# Fitting a minibinder to a bacterial Rieske domain protein

Our story began at a phenylalanine, an aromatic ring among the charged residues of a helix, with a group of loops nearby. It belonged to our target, a Rieske domain-containing protein from bacteria.

Here is the target, possibly one domain of the full protein: MQRRNFLRLCAASAASGAAPALAADATAHFYARARLVDDSGAPLHARSIAPHRNLVFHYPYATTPCFLLNLGRPAIGATRLRTADRRDYAWQGGVGAGRSIVAYSAICAHQLSYPTREISFISYRRETSARNPHGNVIHCCSEHSQYDPAAGGRVVAGPAPQPLAAILLEHDAASDELVALGTLGGEMFNQFFRKYEFRLALEHTGAARRAVSGSATVTALENYCRQQVKC

And here is the starting minibinder: MESLADKILKEFKKFLKFYEPNKKFSKKFFKKLRELIKEFLKTESIEAARKIRKYLSKYVDIDLDDEFIMNILYRVINENE

Predicted structure:
């Protein structure tokens, strides 16, 4: 109880007197707030998120996808992590009443694979496979980077040089609603926009870097993407 | 009646013009690219997409991977279903 309220208050006040301008953590970057909503525009409630489902929303930019996951179990306690350029940070665990709700950038930290409307090589996998004997990882099938969503997106296998950037979520215990506040860890956004400039220009008519504010729509990956690669 | 391979080749020409607007590509280059596209259409495999990626990587400066290539291919394939 006290830790959950403390973490919520700390997250809400992490930017000491300059919330929109600066982050208190060297790897934290605060963006415009966006409430997570369903397809109808109604606020998404944390208890309504089914365990182990692949959910996608866009944040902090109109074109940058994120995973939203209910791990079905608590992700508790600070996890110490490090970016590829050796900046240390601490991930504080999941949110929601059960501390099981997590969110990460869906842009693979190795070669920038991400879910598109056509195909995704990266997704959360509950089941084991030949390349993942443990299950419960975010797995990028492109070069087999694997990330533990219960441990702040930590790399557990493959060539990724750093964890997935975490999406900072605020959970309101009274309303059970979720708000995205920013990112924690190593952002890949500049590389992403450079690599995918052609596709983004074709799809978004010059608005690819438009900031998400107000709300972000959450959609199941199977409805977002026509094809998922399994490995 | 433009073939699917020719529609895909047109998409790759847009890609090349976007990233290499001042570079000229030979008839032999496009002939080889078209052959690789036709090979991909037979199997739709990541291995066939990899051949396209490796070939293009000789001519463009951005990072390409197999899935980037597959996204271009499936954009055209999906539009023609």
């Amino acid at each position: 109880m006290q830790r959950r309220n403390f973490l919520r208050l700390c997250a809400a006040s992490a930017a000491s007197g300059a919330a929109p301008a600066l982050a208190a953590d060297a790897t934290a970057h605060f963006y415009a707030r966006a409430r997570l909503v369903d397809d109808s525009g109604a606020p998404l409630h944390a208890r309504s998120i089914a365990p182990h489902r692949n959910l996608v929303f866009h944040y902090p930019y109109a074109t940058t996808p994120c995973f939203l996951l209910n791990l079905g179990r608590p992700a508790i306690g600070a996890t110490r992590l490090r970016t590829a350029d050796r900046r240390d940070y601490a991930w504080q665990g999941g949110v929601g009443a059960g501390r099981s709700i997590v969110a990460y950038s869906a842009i693979c930290a190795h070669q920038l694979s991400y879910p598109t409307r056509e195909i995704s090589f990266i997704s959360y996998r509950r089941e084991t496979s030949a390349r993942n004997p443990h299950g419960n990882v975010i797995h990028c099938c492109s070069e087999h980077s694997q990330y533990d969503p219960a441990a702040g997106g930590r790399v557990v296998a493959g060539p990724a040089p750093q964890p997935l950037a975490a999406i900072l979520l605020e959970h309101d215990a009274a309303s059970d609603e979720l708000v995205a506040l920013g990112t924690l860890g190593g952002e890949m956004f500049n590389q992403f926009f450079r690599k995918y400039e052609f596709r983004l220009a074709l799809e978004h008519t010059g608005a690819a870097r438009r900031a998400v504010s107000g709300s972000a729509t959450v959609t199941a990956l199977e409805n977002y993407c026509r094809q998922q690669v399994k490995c | 009646m433009e073939s699917l391979a020719d529609k895909i080749l047109k998409e790759f020409k847009k890609f090349l013009k976007f990233y290499e607007p001042n570079k000229k590509f030979s008839k032999k280059f496009f002939k080889k690219l078209r052959e690789l596209i036709k090979e991909f259409l037979k199997t739709e495999s990541i291995e066939a997409a990899r051949k396209i990626r490796k070939y293009l990587s000789k001519y463009v400066d951005i990072d390409l991977d197999d899935e980037f290539i597959m996204n271009i291919l499936y954009r055209v394939i999906n539009e023609n279903e």

Every structure and outcome here was computed, and none was measured at the bench. A script chose the mutations and applied each to the best design so far, which I'll call the incumbent. The starting binder could not be placed on the target with confidence.

## D65Y

Owing to D65Y, the predicted complex weakened. A small acid in a binder loop became a large aromatic residue, but neither version had a trustworthy pose to tell us why that hurt.

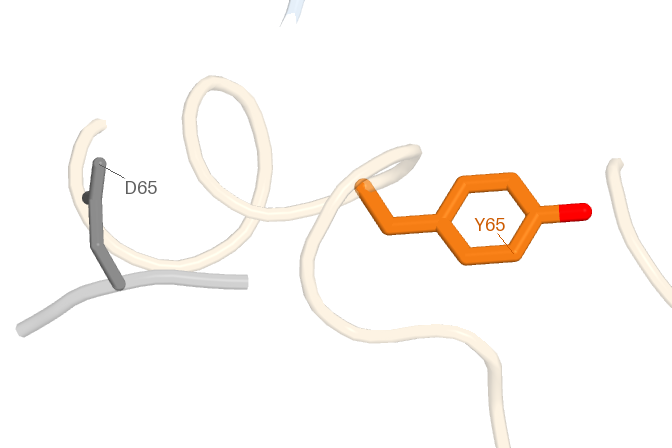
D65Y with the old binder laid onto the new pose, the old side chain gray and the new orange; target residues, blue in close-ups, are too distant to be drawn here. Only one of the repeated predictions is pictured each time, with dashes for its possible hydrogen bonds; the description keeps to bonds found in a majority of the models.

## D65P

D65P came out as probably looser than the incumbent in the prediction. Proline restricts the backbone and removes an amide hydrogen, which may not have suited this loop, though we had no reliable contacts to check.

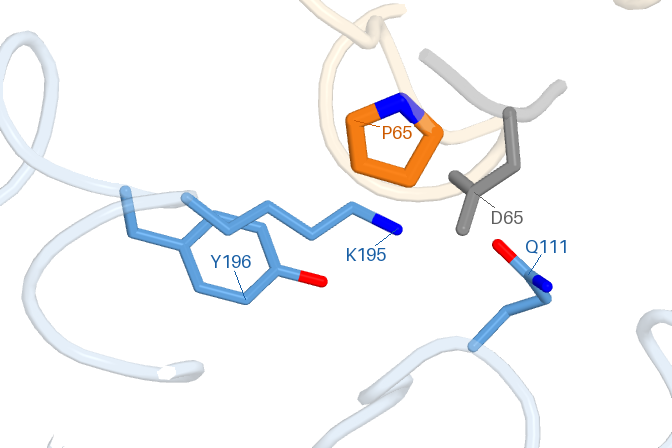
D65P with target Gln111, Lys195 and Tyr196.

## E67R

Mutated by E67R, the binder was expected to bind less strongly. Reversing this charge on its fourth helix left the placement uncertain and the loss unexplained.

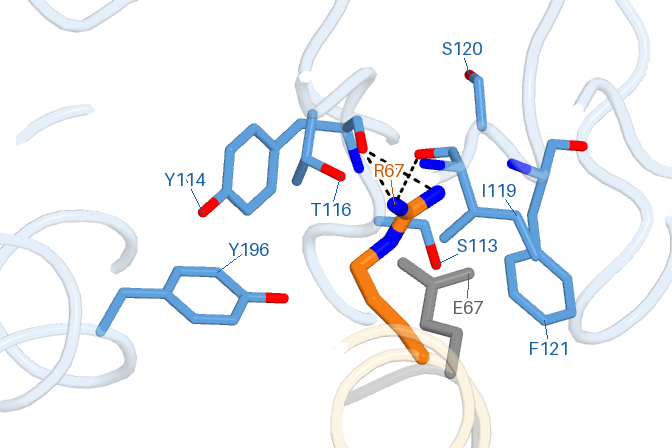
E67R with target residues including Ser113, Tyr114 and Phe121.

## I62E

Following I62E, the binder was predicted to hold about as tightly as the incumbent. Trading a greasy loop residue for an acid produced no convincing pose, and the starting design stayed.

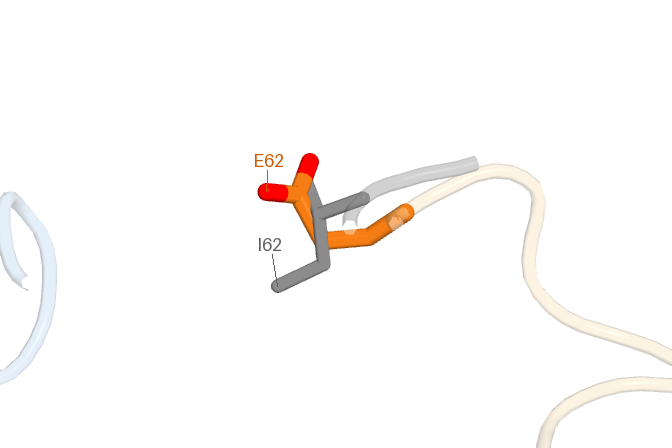
I62E with the old binder laid onto the new pose and no target residue near enough to draw.

## E67Q

With E67Q, the modelled complex strengthened, and this mutant became the incumbent. Now we had a pose to read. Binder Gln67 rested against target Ser113 and Phe121 and hydrogen-bonded to the backbone of target Tyr114.

Glutamine is about the size of glutamate, but it is neutral and can donate hydrogen bonds. Arginine is a donor too and had fared worse, so this spot probably preferred a modest, uncharged side chain.

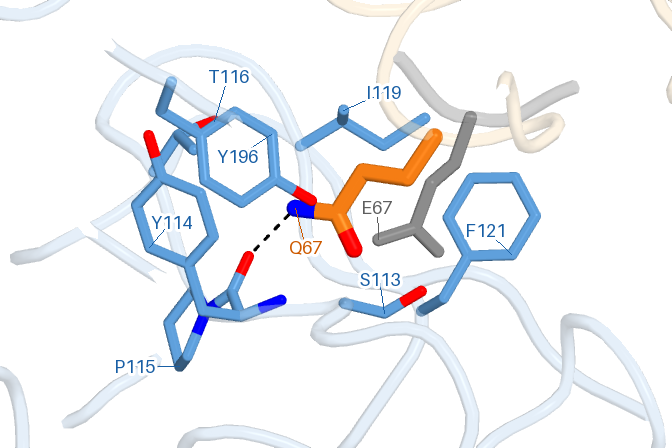
E67Q with target residues including Ser113, Tyr114 and Phe121.

## D66W

The prediction flagged D66W as probably far looser than the incumbent. Binder Asp66, on the fourth helix, had lain against target Phe121. You might expect two aromatic rings to pair well, but with tryptophan the pose became uncertain again, perhaps for lack of room.

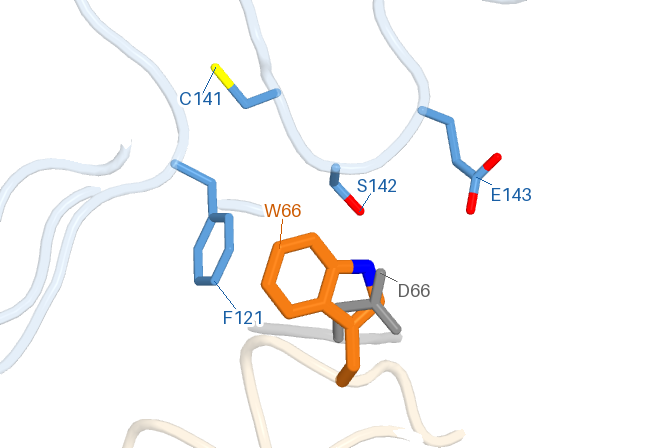
D66W with target Phe121, Cys141, Ser142 and Glu143.

## D66F

Carrying D66F, the binder was expected to bind less strongly. The smaller ring cost less than tryptophan, yet it too left no dependable pose. Either bulk or the missing carboxylate could have mattered, and the binder kept Asp66.

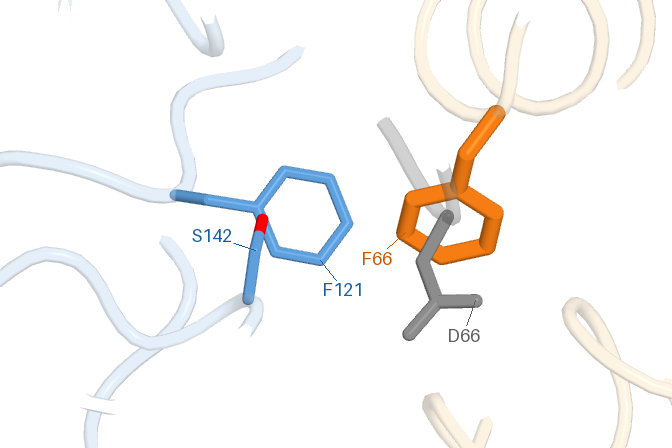
D66F with target Phe121 and Ser142.

## E11F

Following E11F, the binder was predicted to bind far more tightly. Glu11, on its first helix, had only grazed target Leu202. The new ring lay against both that leucine and target Phe198, the phenylalanine we began with. Elsewhere, binder Phe68 gained contact with target Lys195, while binder Asn71 lost contact with target Arg199.

The likely lesson was that an oily patch is better covered by a hydrophobic side chain than by an acid. This mutation was carried forward.

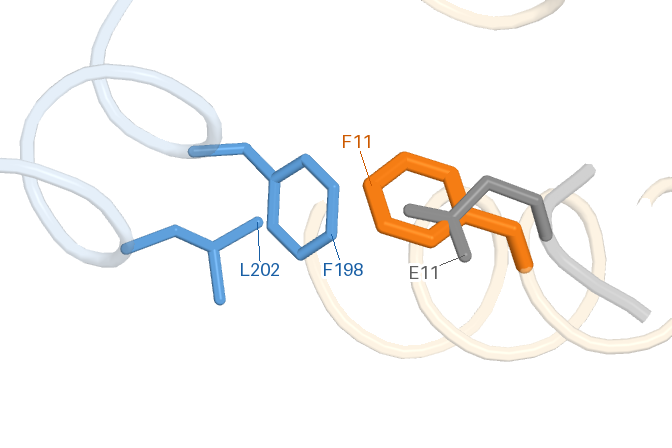
E11F with target Phe198 and Leu202.

## F15M

Owing to F15M, the computed complex strengthened, giving us a new incumbent. Binder position 15, a turn along the first helix, touched target Phe198 before and after. Flexible methionine may have fitted around that ring more comfortably, but the contacts alone did not explain the gain.

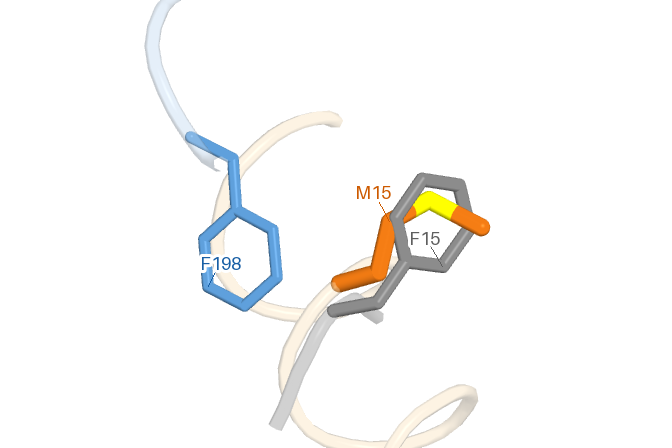
F15M with target Phe198.

## D63G and F68Y

Together, D63G and F68Y were modelled as probably looser than the incumbent. In the binder's loop, glycine kept the backbone hydrogen bond to target Lys195 but lost the aspartate's bond to target Gln111. On the fourth helix, tyrosine lay against target Lys195 and Tyr196, as phenylalanine had.

A new hydrogen bond from binder Asn78 to target Arg226 did not rescue the pair. The cost could have come from the lost bond, a floppier loop or the added hydroxyl.

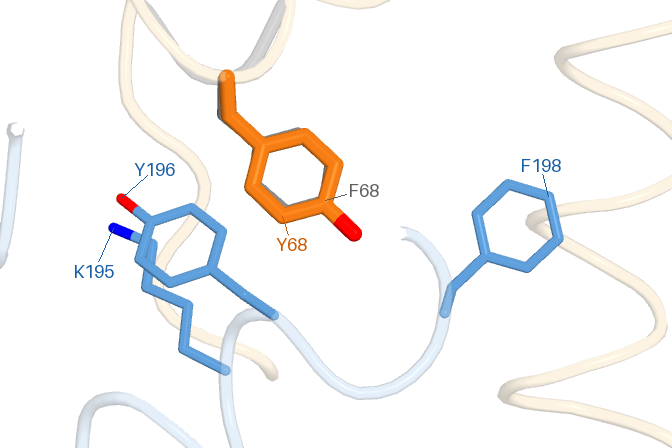
F68Y with target Lys195, Tyr196 and Phe198.

## D66S

Mutated by D66S, the binder was expected to bind far less strongly. Serine scarcely reached target Phe121, where aspartate had made firm contact. Although binder Asn71 regained target Arg199, binder Tyr19 and Asp63 lost hydrogen bonds to the target's Phe198 backbone and Gln111, respectively, and binder Ile46 left target Val229.

Both larger and smaller replacements had now lost ground, suggesting that aspartate's particular size and charge helped seat the binder.

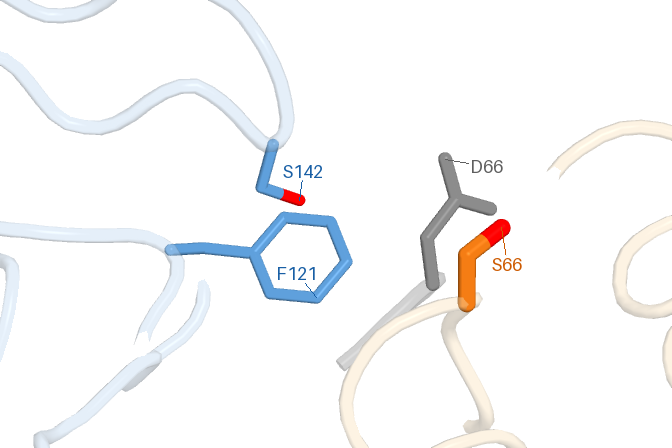
D66S with target Phe121 and Ser142.

## K14N and N71K

Following K14N and N71K, predicted binding was far weaker. Binder Lys14 had leaned on target Phe198, whereas the shorter asparagine found no steady partner. Binder Asn71 had touched and hydrogen-bonded to target Thr116, whereas lysine met target Glu118 and formed a salt bridge with target Glu203.

The pose shifted. Binder Arg50 and Asp65 gained salt bridges to target Glu143 and Arg199, but binder Phe11 and Met15 came off the hydrophobic patch. New charge pairs apparently could not repay that loss, though neither mutation could be blamed alone.

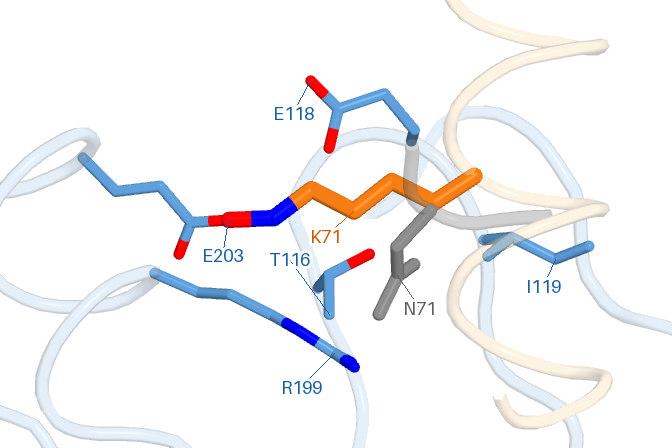
N71K with target residues including Thr116, Glu118 and Glu203.

## D63Q

With D63Q, the predicted complex held about as before, so the incumbent stayed. Glutamine rested against target Gln111 in place of the aspartate's hydrogen bond, and the backbone bond to target Lys195 survived. The side-chain bond therefore seemed dispensable, at least when another contact replaced it.

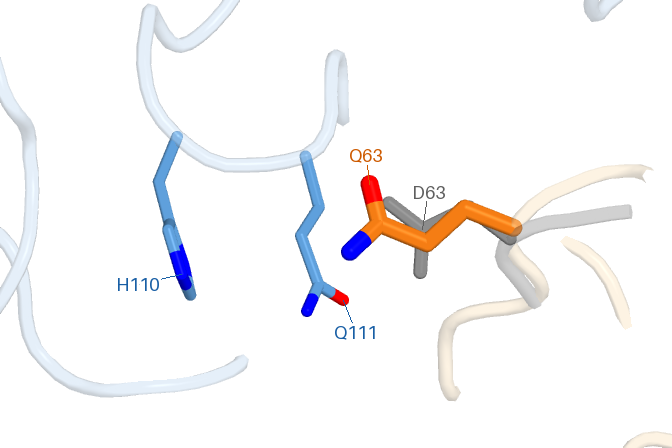
D63Q with target His110 and Gln111.

## F11L and D65N

F11L with D65N was flagged as probably tighter than the incumbent in the prediction, and both were carried forward. Binder Leu11 kept target Phe198 but gave up Leu202. Binder Asn65 lost the aspartate's salt bridge to target Lys195, kept its contact with target Gln111 and its hydrogen bond to target Ser113, and added a bond to the Gln111 backbone.

Nearby, binder Asn71 gained a hydrogen bond to target Glu118 and contact with Arg199. Binder Gln67 settled against target Tyr114 while losing a bond to the target's Phe121 backbone. An amide's ability to donate hydrogen bonds may have suited the target loop, but the credit belonged to the pair.

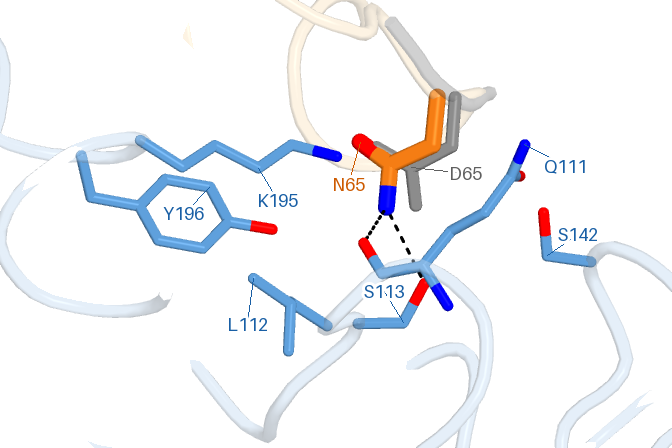
D65N with target residues including Gln111, Ser113 and Lys195.

## Q67H and Y74L

Carrying Q67H and Y74L, the binder was expected to bind about as strongly, and neither was kept. Binder His67 retained the glutamine's packing partners and added target Tyr196, but lost the bond to the target's Tyr114 backbone. Farther along that helix, binder Leu74 stayed on target Glu118 and exchanged Gln227 for Ile119.

Binder Tyr19, Asn65 and Asn71 also gave up some interactions. New packing may have roughly balanced the losses.

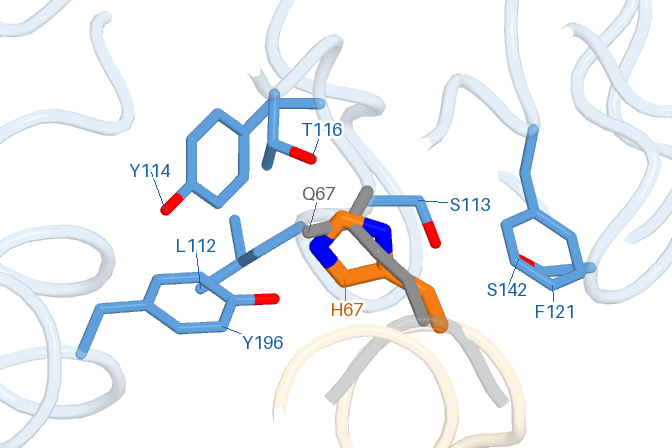
Q67H with target residues including Ser113, Tyr114, Phe121 and Tyr196.

## Y19H and R50L

Following Y19H and R50L, the binder was predicted to bind far less tightly. Tyr19, on its first helix, had pressed against target Phe198 and hydrogen-bonded to the target backbone at Lys195, Glu197 and Phe198. The shorter histidine hardly reached. On the binder's third helix, leucine lost Arg50's bond to the backbone of target Ser142 and found no lasting contact.

Other polar contacts came and went, but losing two backbone anchors at once was the likely problem.

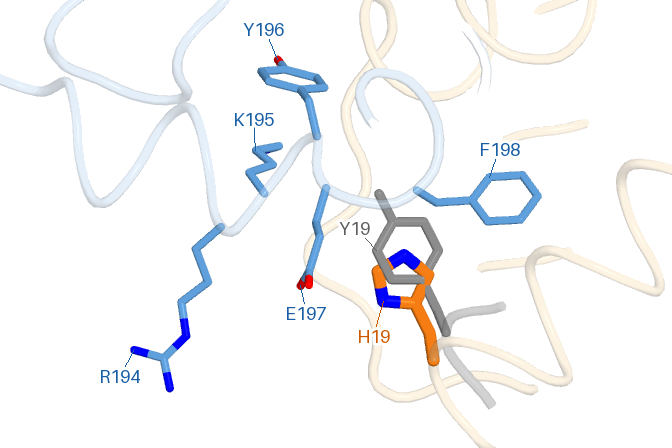
Y19H with target residues including Lys195, Glu197 and Phe198.

## Y19F and D66G

Owing to Y19F and D66G, the modelled complex weakened greatly. Binder Phe19 still lay against target Phe198, but without the hydroxyl its bonds to the target backbone vanished. Binder Gly66 only brushed target Phe121. Binder Asp63 traded its bond to target Gln111 for a salt bridge with Lys195, and binder Asn65 lost packing against that same glutamine.

It was tempting to blame the hydroxyl, but replacing binder Asp66 alone had already been costly, so we could not divide the blame.

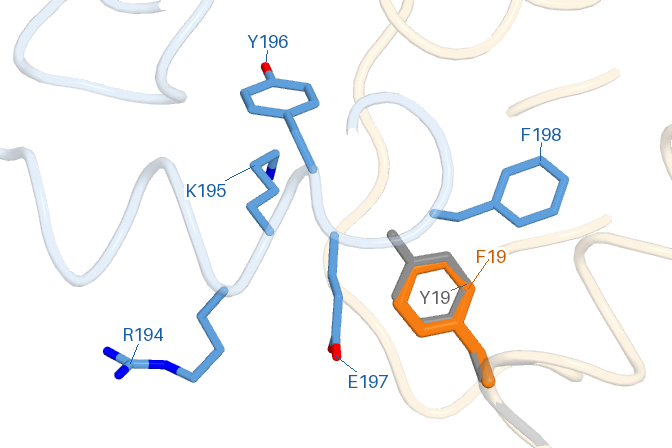
Y19F with target residues including Lys195, Glu197 and Phe198.

## The design with E11L, F15M, D65N and E67Q

The best design overall emerged from the F11L and D65N mutant. It was predicted to bind far better than the start, with a confidently placed interface.

Here is its sequence: MESLADKILKLFKKMLKFYEPNKKFSKKFFKKLRELIKEFLKTESIEAARKIRKYLSKYVDIDLNDQFIMNILYRVINENE

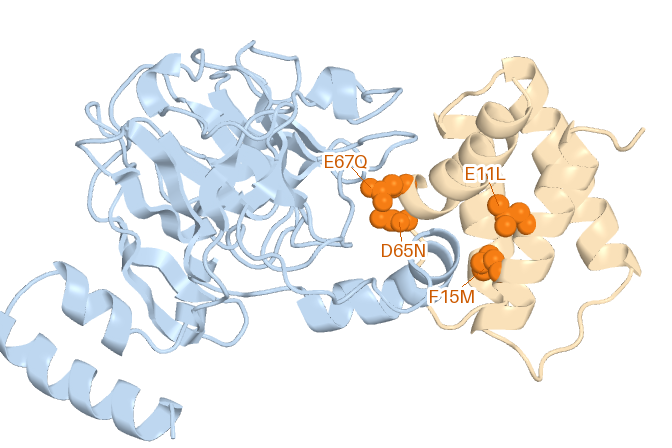
The whole final complex, with the target pale blue, the binder pale orange and the side chains that differ from the start as orange spheres.

So what did this target want? The predictions favored hydrophobic cover for target Phe198, with leucine or phenylalanine at binder position 11 and methionine at 15, supported by binder Lys14, Phe18 and Tyr19, whose hydroxyl also reached the target backbone.

Along the target's loop from Gln111 to Phe121, they favored neutral amides at binder positions 65, 67 and 71, with the cleanest evidence at 67, and aspartate at 66. Binder Phe68 added packing against the target helix, and binder Arg50 bonded to the backbone of target Ser142.

The predictions argued against a charge at binder position 67, an acid at 11, and aromatic or tiny residues at 66. On the evidence of paired mutations, they also discouraged stripping away hydrogen bonds to the target backbone, or gaining salt bridges at the price of uncovering target Phe198.